Interviewer: The target is Replication factor A protein 3 from Pichia, possibly one domain of it. What is its sequence?

Designer: Target sequence: MESIRVDATLLQQFIGHTVRIIAQVKQVTGNSFVAESNGTVQFTSEADTNELIQGHWYEIVGIVQKDLSIVALQWFDFGENFNASAATKLVEVVHRLPELYYSKD

Interviewer: And the binder you start from?

Designer: Starting minibinder: MSRKERKAYTRSEVALAEAQEYFVEKFGGSEEEFYEIIRLLAKKYKAGWREIAELLKDEKAKDEELEEGMKEIRQ

Co-folded model of the target and the binder:
Amino acid sequence: MESIRVDATLLQQFIGHTVRIIAQVKQVTGNSFVAESNGTVQFTSEADTNELIQGHWYEIVGIVQKDLSIVALQWFDFGENFNASAATKLVEVVHRLPELYYSKD
Amino acid sequence: MSRKERKAYTRSEVALAEAQEYFVEKFGGSEEEFYEIIRLLAKKYKAGWREIAELLKDEKAKDEELEEGMKEIRQ
């Protein structure tokens, strides 16, 4: 079962849920980091953030907190070049075609 | 799911979003029309979103399927 794809604009609707978010890391400070995903998102991590590269795009799996930060559980490096416009659009597409993403056959 | 499979999954999602951008820009279509075209393609090919995303990665297929779909829903 795939975690729900979101961006910064949807976080309030998914408080307490595990989500997937594509974001460009802007700053890493200790075990916290800031990334952009159609808006600024604050992340905290239980894992070591030393591997995170500023300017790289990541898909981040995490749990949305009441303050709209995300506790990052896992991330996947997509490198420096990612289509930011497509990252924004794909969130909308997924939420408008749930029957295709939910369907199994 | 492996890291390689996860990245491929996400790349397929991106491809579908890029097809939407292409549809709006080239054909002057609406986002709602794009969603309807994707539903039509799913029915036509008995396919899920991922198979359709793969189909639309091909530039010729993307152009033909989006144009044909747009004409169909606007009739």
Everything here is computed rather than measured: both the complexes and the verdicts on binding come from structure prediction and the confidence given to each modelled interface.

Interviewer: The first trial makes one substitution in helix 1 of the binder, Y9->L. If we make Y9->L, do we lose predicted affinity?

Designer: No, we are predicted to gain it, and by a large margin. Y9 lies against the target's E2 and R20, while L9 has no lasting contact with the target. Around it, the binder's T10 gains an H-bond to the target's R5 and K7 now reaches F76, but E13 loses its salt bridge with R20 and L16 lets go of V93. That mix of gains and losses doesn't clearly explain so large an improvement. L9 is carried forward into the best design so far.

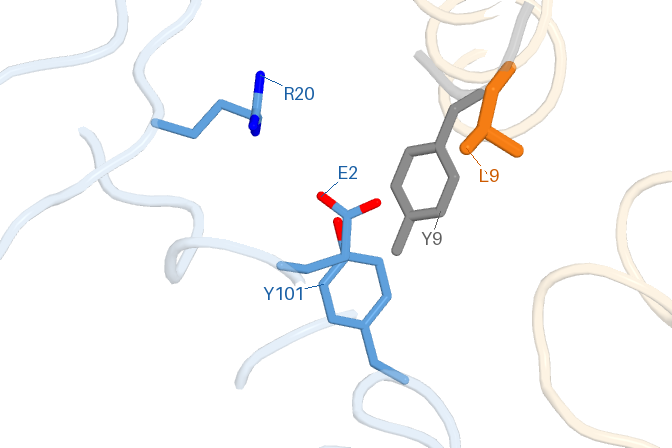
Close-up of Y9->L, with the old side chain in gray, the new one in orange, and the target's E2, R20 and Y101 in blue. Dashes in these pictures mark polar contacts in a single prediction; the description keeps to bonds found in a majority of the models.

Interviewer: Next is E32->Q, in helix 2. Is its effect on predicted affinity positive, negative or null?

Designer: Negative, and strongly so in the predictions. E32 forms a salt bridge with the target's R96. Q32 still reaches R96, but only through an H-bond, because glutamine is close to glutamate in size and carries no charge. Elsewhere, the binder's R6 loses its salt bridge with E2, and W49 loses its packing against L90 and V94. Losing the charge opposite R96 is a likely part of the cause. E32 stays.

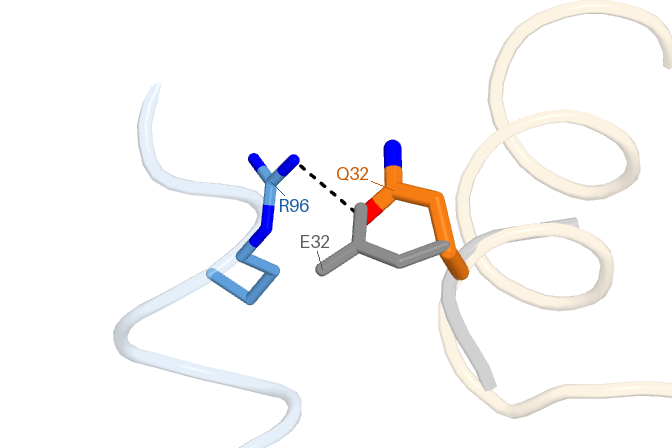
Close-up of E32->Q beside the target's R96.

Interviewer: Now two substitutions together in helix 1, K7->I and R11->L. With this variant, does the binder become less sticky toward the target?

Designer: Yes, it is predicted to be less sticky, a plain loss rather than a severe one. K7 lies along the target's F76 and F78 and H-bonds to the backbone of D77; I7 keeps only F78. R11 also rests on F78 and H-bonds to its backbone; L11 keeps the packing without the H-bond. Both new side chains are greasy and cannot H-bond, which probably hurts along this strand edge. The predictions can't say which substitution costs more. The best design so far is unchanged.

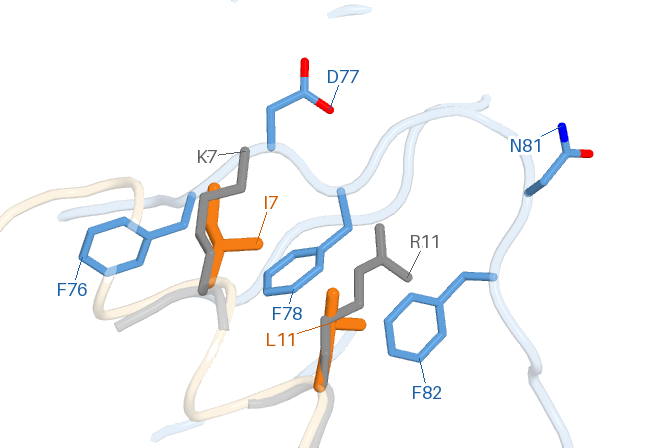
Close-up of K7->I and R11->L, with the target's F76, D77, F78, N81 and F82.

Interviewer: Position 9 comes up again, this time as L9->R. Compare the variant with the best design so far: which is predicted to bind the target more tightly?

Designer: The best design so far, by a wide margin. L9 has no lasting contact with the target to lose. For R9, the model doesn't settle on a placement that can be trusted, so there are no new contacts to interpret. One plausible reason is charge: this stretch of the helix lies near the target's R5 and R20, and another arginine would add to the repulsion. L9 remains.

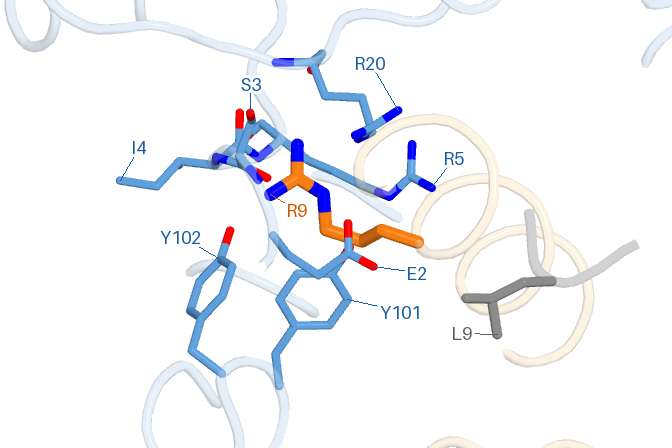
Close-up of L9->R, laid onto the earlier design's pose, near the target's E2, S3, I4, R5, R20, Y101 and Y102.

Interviewer: The next trial is R11->V alone. Does it compromise predicted binding relative to the best design so far?

Designer: Yes, it is predicted to compromise it badly. R11 lies over the target's F78 and H-bonds to that residue's backbone. V11 only grazes F78 and has nothing to H-bond with. The binder's K7 also loses its packing on F76, and R50 loses a salt bridge with E2. Valine is probably too short, as well as too nonpolar, to do arginine's job here. R11 is kept.

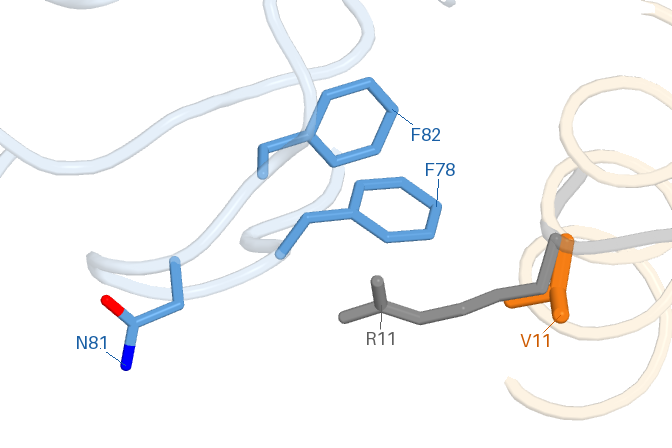
Close-up of R11->V, with the target's F78, N81 and F82.

Interviewer: Then E18->D, further along helix 1. Will the target be bound less tightly, according to the predictions?

Designer: Yes, much less tightly. E18 H-bonds to the target's N83 and lies against A86. With D18, the model gives no placement reliable enough to read contacts from. Aspartate has the same charge as glutamate but is one carbon shorter, so reach is the likelier problem. E18 stays in the best design so far.

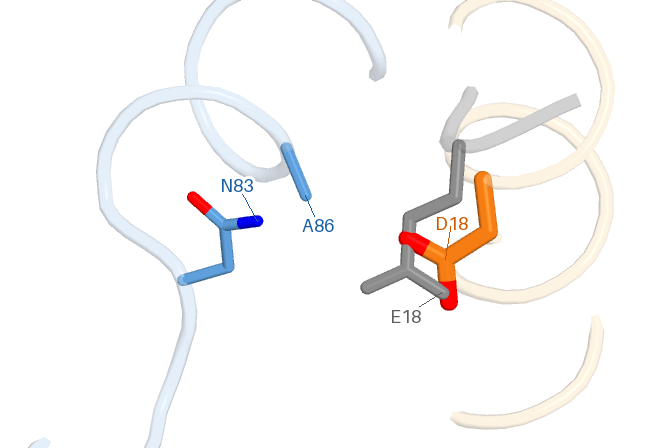
Close-up of E18->D, with the target's N83 and A86.

Interviewer: Two substitutions again: E21->V in helix 1 and E31->V in helix 2. If we make them, do we lose predicted affinity?

Designer: Yes, affinity is predicted to fall sharply. E21 H-bonds to the target's S85; V21 gives that up and leans on K89. E31 forms a salt bridge with K89, though it also sits near the like charge of E92; V31 just brushes E92, V93, R96 and L97. Valine can't replace either polar contact, which is the likely weakness. Since both changed at once, the blame can't be divided. Neither is kept.

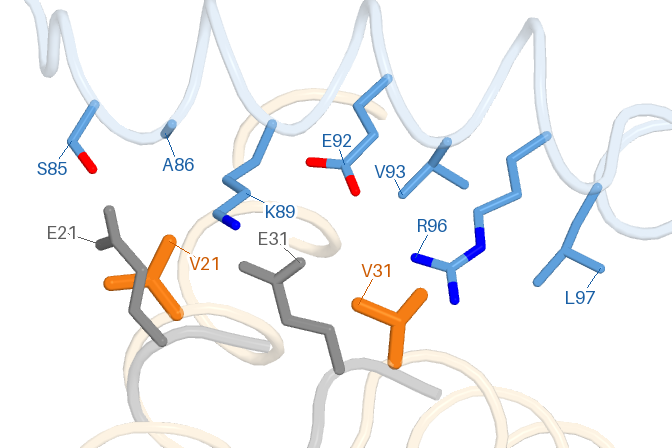
Close-up of E21->V and E31->V, with the target's S85, A86, K89, E92, V93, R96 and L97.

Interviewer: Back in helix 1, the next substitution is T10->W. Is the effect on predicted affinity positive, negative or null?

Designer: Negative, and by a large margin. T10 H-bonds to the target's R5 and E59 and lies against E59 and F78. W10 drops those contacts and packs against I22, F82, A87 and L90 instead. Nearby, the binder's R6 trades its salt bridge with E2 for one with E59, and R3 loses its H-bond to the backbone of W75. So tryptophan does find a greasy surface, but its bulk probably disturbs the neighboring contacts. T10 stays.

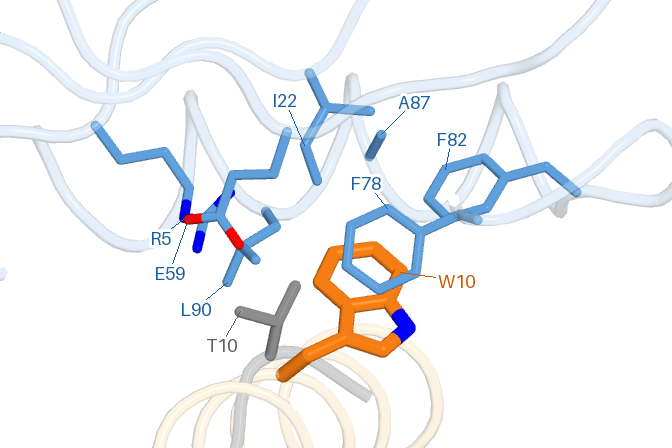
Close-up of T10->W, with the target's R5, I22, E59, F78, F82, A87 and L90.

Interviewer: Next, R6->Y, also in helix 1. With this variant, does the binder become less sticky toward the target?

Designer: Yes, less sticky in the predictions, and the drop is plain but not among the largest. R6 forms a salt bridge with the target's E2 and packs against R20 and F76, despite sitting near the like charges of R5 and R20. Y6 keeps R20 and F76, and adds packing and an H-bond with E59. It also escapes the charge repulsion, yet still comes out behind. The lost salt bridge with E2 may matter more than those gains. R6 is retained.

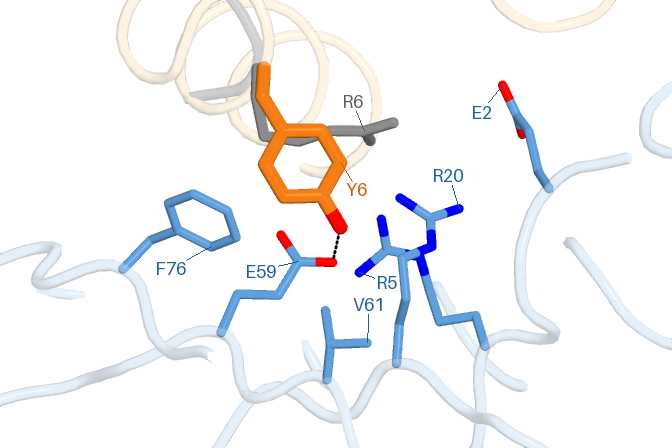
Close-up of R6->Y, with the target's E2, R5, R20, E59, V61 and F76.

Interviewer: Now R11->Q and E18->V together, both in helix 1. Which is predicted to bind more tightly, this variant or the best design so far?

Designer: The best design so far, and the gap is large. R11's packing and backbone H-bond at the target's F78 both disappear, and Q11 makes no lasting contact. E18's H-bond to N83 and its packing on A86 go too, with V18 left idle. The binder's R3 and K7 also lose their H-bonds to the backbones of W75 and D77. Glutamine is polar but shorter than arginine and uncharged, while valine can't H-bond at all, so both are likely poor stand-ins. Their separate costs remain unknown. Neither is adopted.

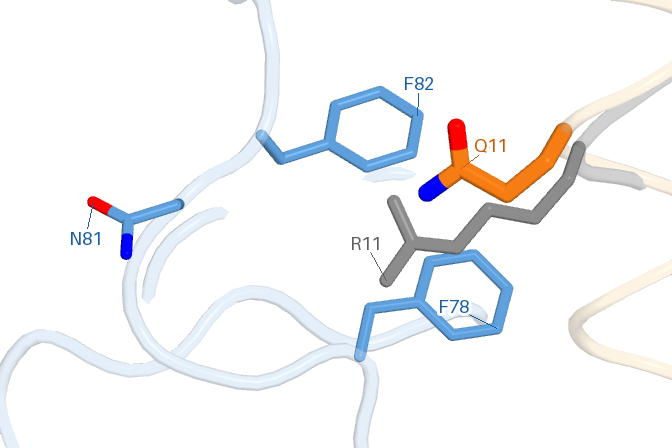
Close-up of R11->Q, with the target's F78, N81 and F82.

Interviewer: Another pair: R3->L near the start of helix 1, with E32->Q in helix 2. Does this compromise predicted binding relative to the best design so far?

Designer: Yes, heavily. R3 H-bonds to the backbone of the target's W75 and rests on F76; L3 keeps F76 but cannot make the H-bond. At position 32, the salt bridge with R96 again becomes a plain H-bond. R11 also loses its H-bond to the backbone of F78. E32->Q alone already carries a large predicted loss, which may account for much of this one, so R3->L can't be judged separately. Both original residues stay.

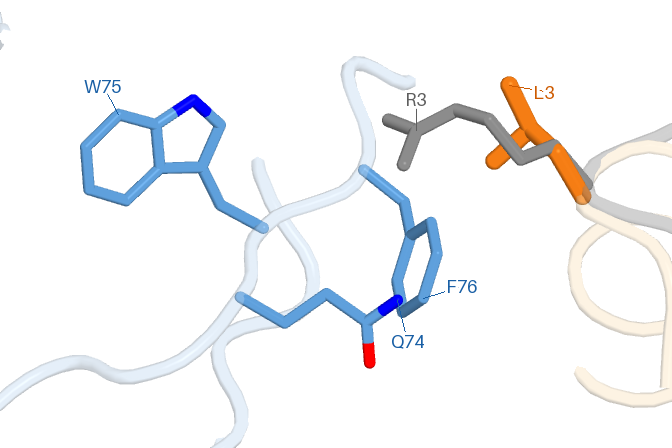
Close-up of R3->L, with the target's Q74, W75 and F76.

Interviewer: The next trial is A17->R, in the middle of helix 1. Will the target be bound less tightly, according to the predictions?

Designer: Yes, far less tightly. A17 is small and sits snugly against the target's A86, K89 and L90. With R17, the model finds no dependable placement, so no replacement contacts can be described. The likely trouble is size: a long arginine has to go where only a methyl group was. A17 is kept.

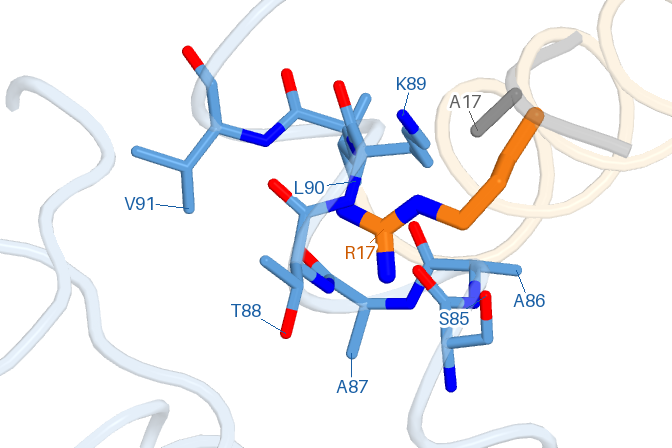
Close-up of A17->R, laid onto the earlier design's pose, with the target's S85, A86, A87, T88, K89, L90 and V91.

Interviewer: Position 21 returns, now as E21->Q. If we make this substitution, do we lose predicted affinity?

Designer: No, we are predicted to gain it, a plain improvement though not a dramatic one. E21 H-bonds to the target's S85. Q21 keeps that H-bond and also lies against K89. Glutamine is nearly the same size as glutamate and still polar, which probably lets it hold S85 while adding the new contact. Q21 joins the best design so far.

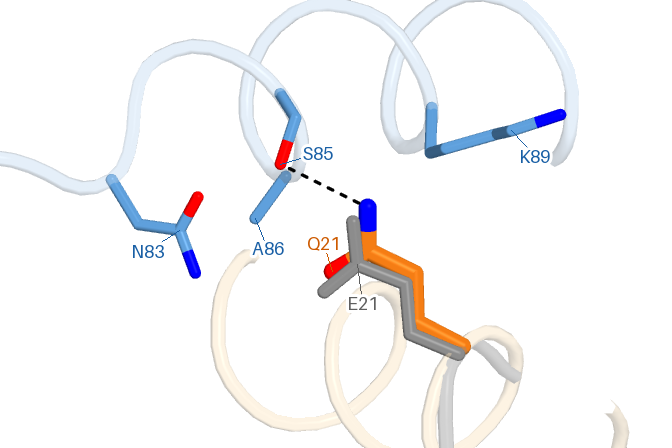
Close-up of E21->Q, with the target's N83, S85, A86 and K89.

Interviewer: Then F27->G, close to the end of helix 1. Is its effect on predicted affinity positive, negative or null?

Designer: Negative, and strongly. F27 has no lasting contact with the target, so nothing at the interface explains the result directly. With G27, the model can't place the binder reliably. Glycine has no side chain and loosens helices, so the damage may lie in the binder's own fold. F27 stays.

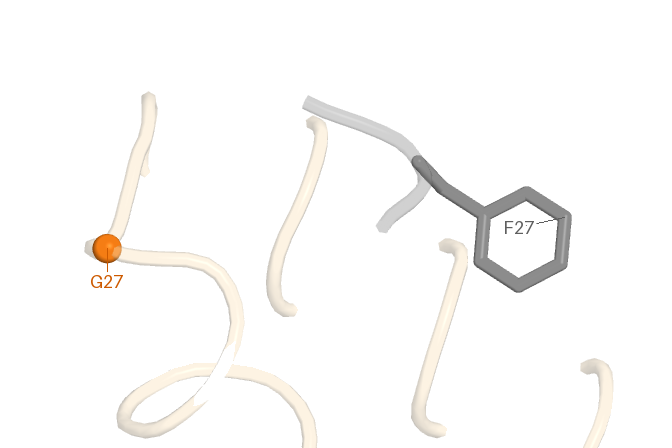
Close-up of F27->G, laid onto the earlier design's pose.

Interviewer: Now R6->L in helix 1 with E32->T in helix 2. Does the binder become less sticky toward the target?

Designer: Yes, much less sticky, as predicted. R6 loses its salt bridge with the target's E2 and its packing on R20; L6 keeps only F76. E32 loses its salt bridge with R96, and T32 is left without a lasting contact. The binder's E13 does gain a salt bridge with R20 and an H-bond to Y102, but Y35 lets go of R96, and both I38 and R39 let go of L97. Removing two charged partners is a likely cause, though their shares can't be separated. Both substitutions are dropped.

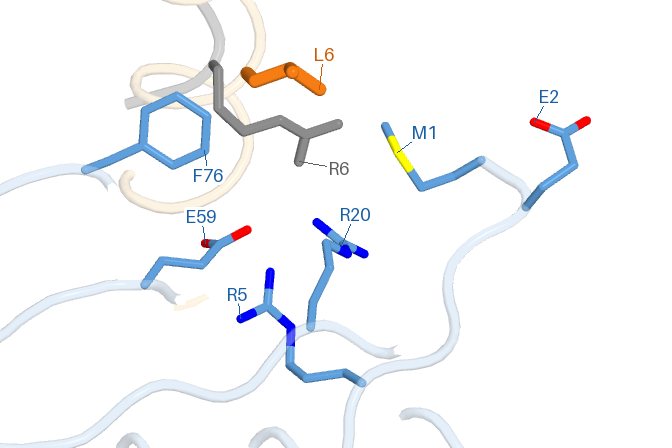
Close-up of R6->L, with the target's M1, E2, R5, R20, E59 and F76.

Interviewer: The next pair sits in helix 4, E67->R and M70->L. Which is predicted to bind more tightly, this variant or the best design so far?

Designer: The variant, by a plain margin. Neither position has a lasting contact with the target, before or after, so the contacts don't explain the gain. An effect within the binder itself is possible, but that is a guess, and the two substitutions can't be credited separately. R67 and L70 are both carried forward.

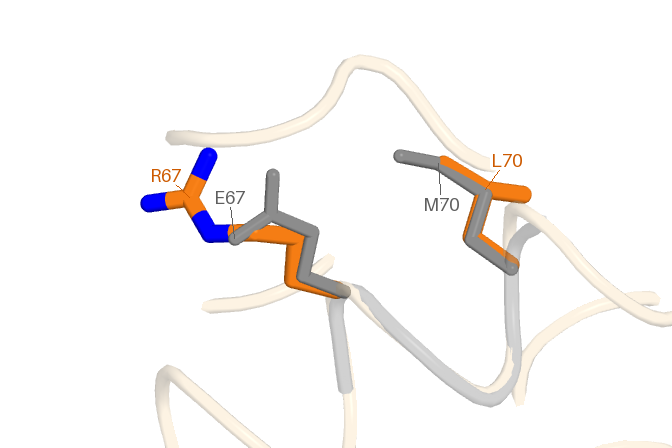
Close-up of E67->R and M70->L, in helix 4 of the binder.

Interviewer: E18->D is tried again, now on the improved background. Does it compromise predicted binding relative to the best design so far?

Designer: Yes, badly, as it does on the earlier background. This time there are contacts to read. E18 H-bonds to the target's N83 and lies against A86, whereas D18 only skims both. The binder's Q21 also loses its H-bond to S85, while L16 picks up V93. The shorter side chain probably falls short of N83. E18 is kept.

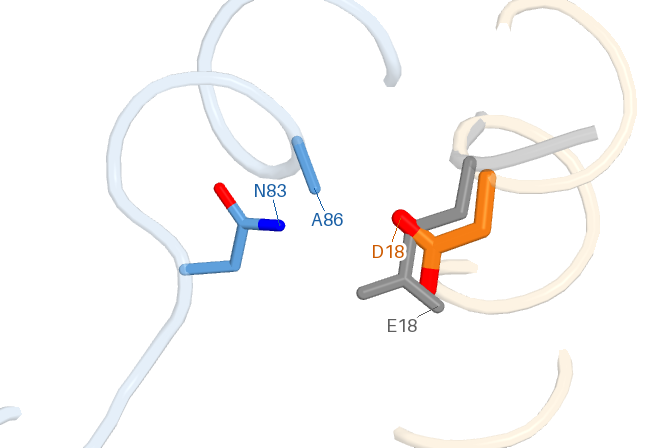
Close-up of E18->D on the later background, with the target's N83 and A86.

Interviewer: So which design ends up as the overall best?

Designer: The one carrying Y9->L, E21->Q, E67->R and M70->L, which is predicted to bind far better than the starting design.
Final design: MSRKERKALTRSEVALAEAQQYFVEKFGGSEEEFYEIIRLLAKKYKAGWREIAELLKDEKAKDEELREGLKEIRQ

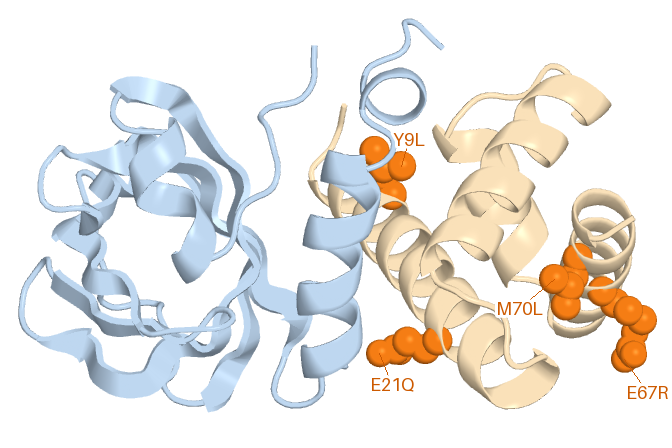
The whole final complex, with the target in pale blue, the binder in pale orange, and the side chains that differ from the start shown as orange spheres.

Interviewer: What, then, does this target want from a binder?

Designer: The predictions favor a helix 1 that is polar and charged where it meets the target's strands, and small where it crosses the target's helix. R3, K7 and R11 combine packing on F76 or F78 with H-bonds to the strand backbone. Long, basic side chains suit that double role. The evidence is firmest at 11, where valine alone does badly; leucine and glutamine there, and the changes at 3 and 7, were tried only in pairs. R6 should stay an arginine to pair with E2, and T10 should stay small and polar to hold R5 and E59.

Interviewer: And beyond the strands?

Designer: Keep alanine at 17, where the surface of A86, K89 and L90 leaves little room. Keep a full-length glutamate at 18 for N83, since aspartate fails in both predictions. Glutamine at 21 is favored over glutamate. In helix 2, E32 should keep its negative charge facing R96, and E31 probably should do the same for K89, though it was changed only alongside 21. Y35, I38 and W49 cover the greasy patch around V93, L97 and L100, and R39 adds a salt bridge with E99; none of these was substituted, so their value is inferred from contacts alone.

Interviewer: What should a designer avoid?

Designer: Avoid trading a charged or H-bonding side chain for a greasy one just because it still touches the target, and avoid shortening a side chain that only just reaches its partner. Avoid bulk at 10 and 17, and extra positive charge at 9, where leucine is favored. Positions away from the interface count too: F27 seems worth keeping, and the helix 4 pair helps in the predictions for reasons the contacts don't show.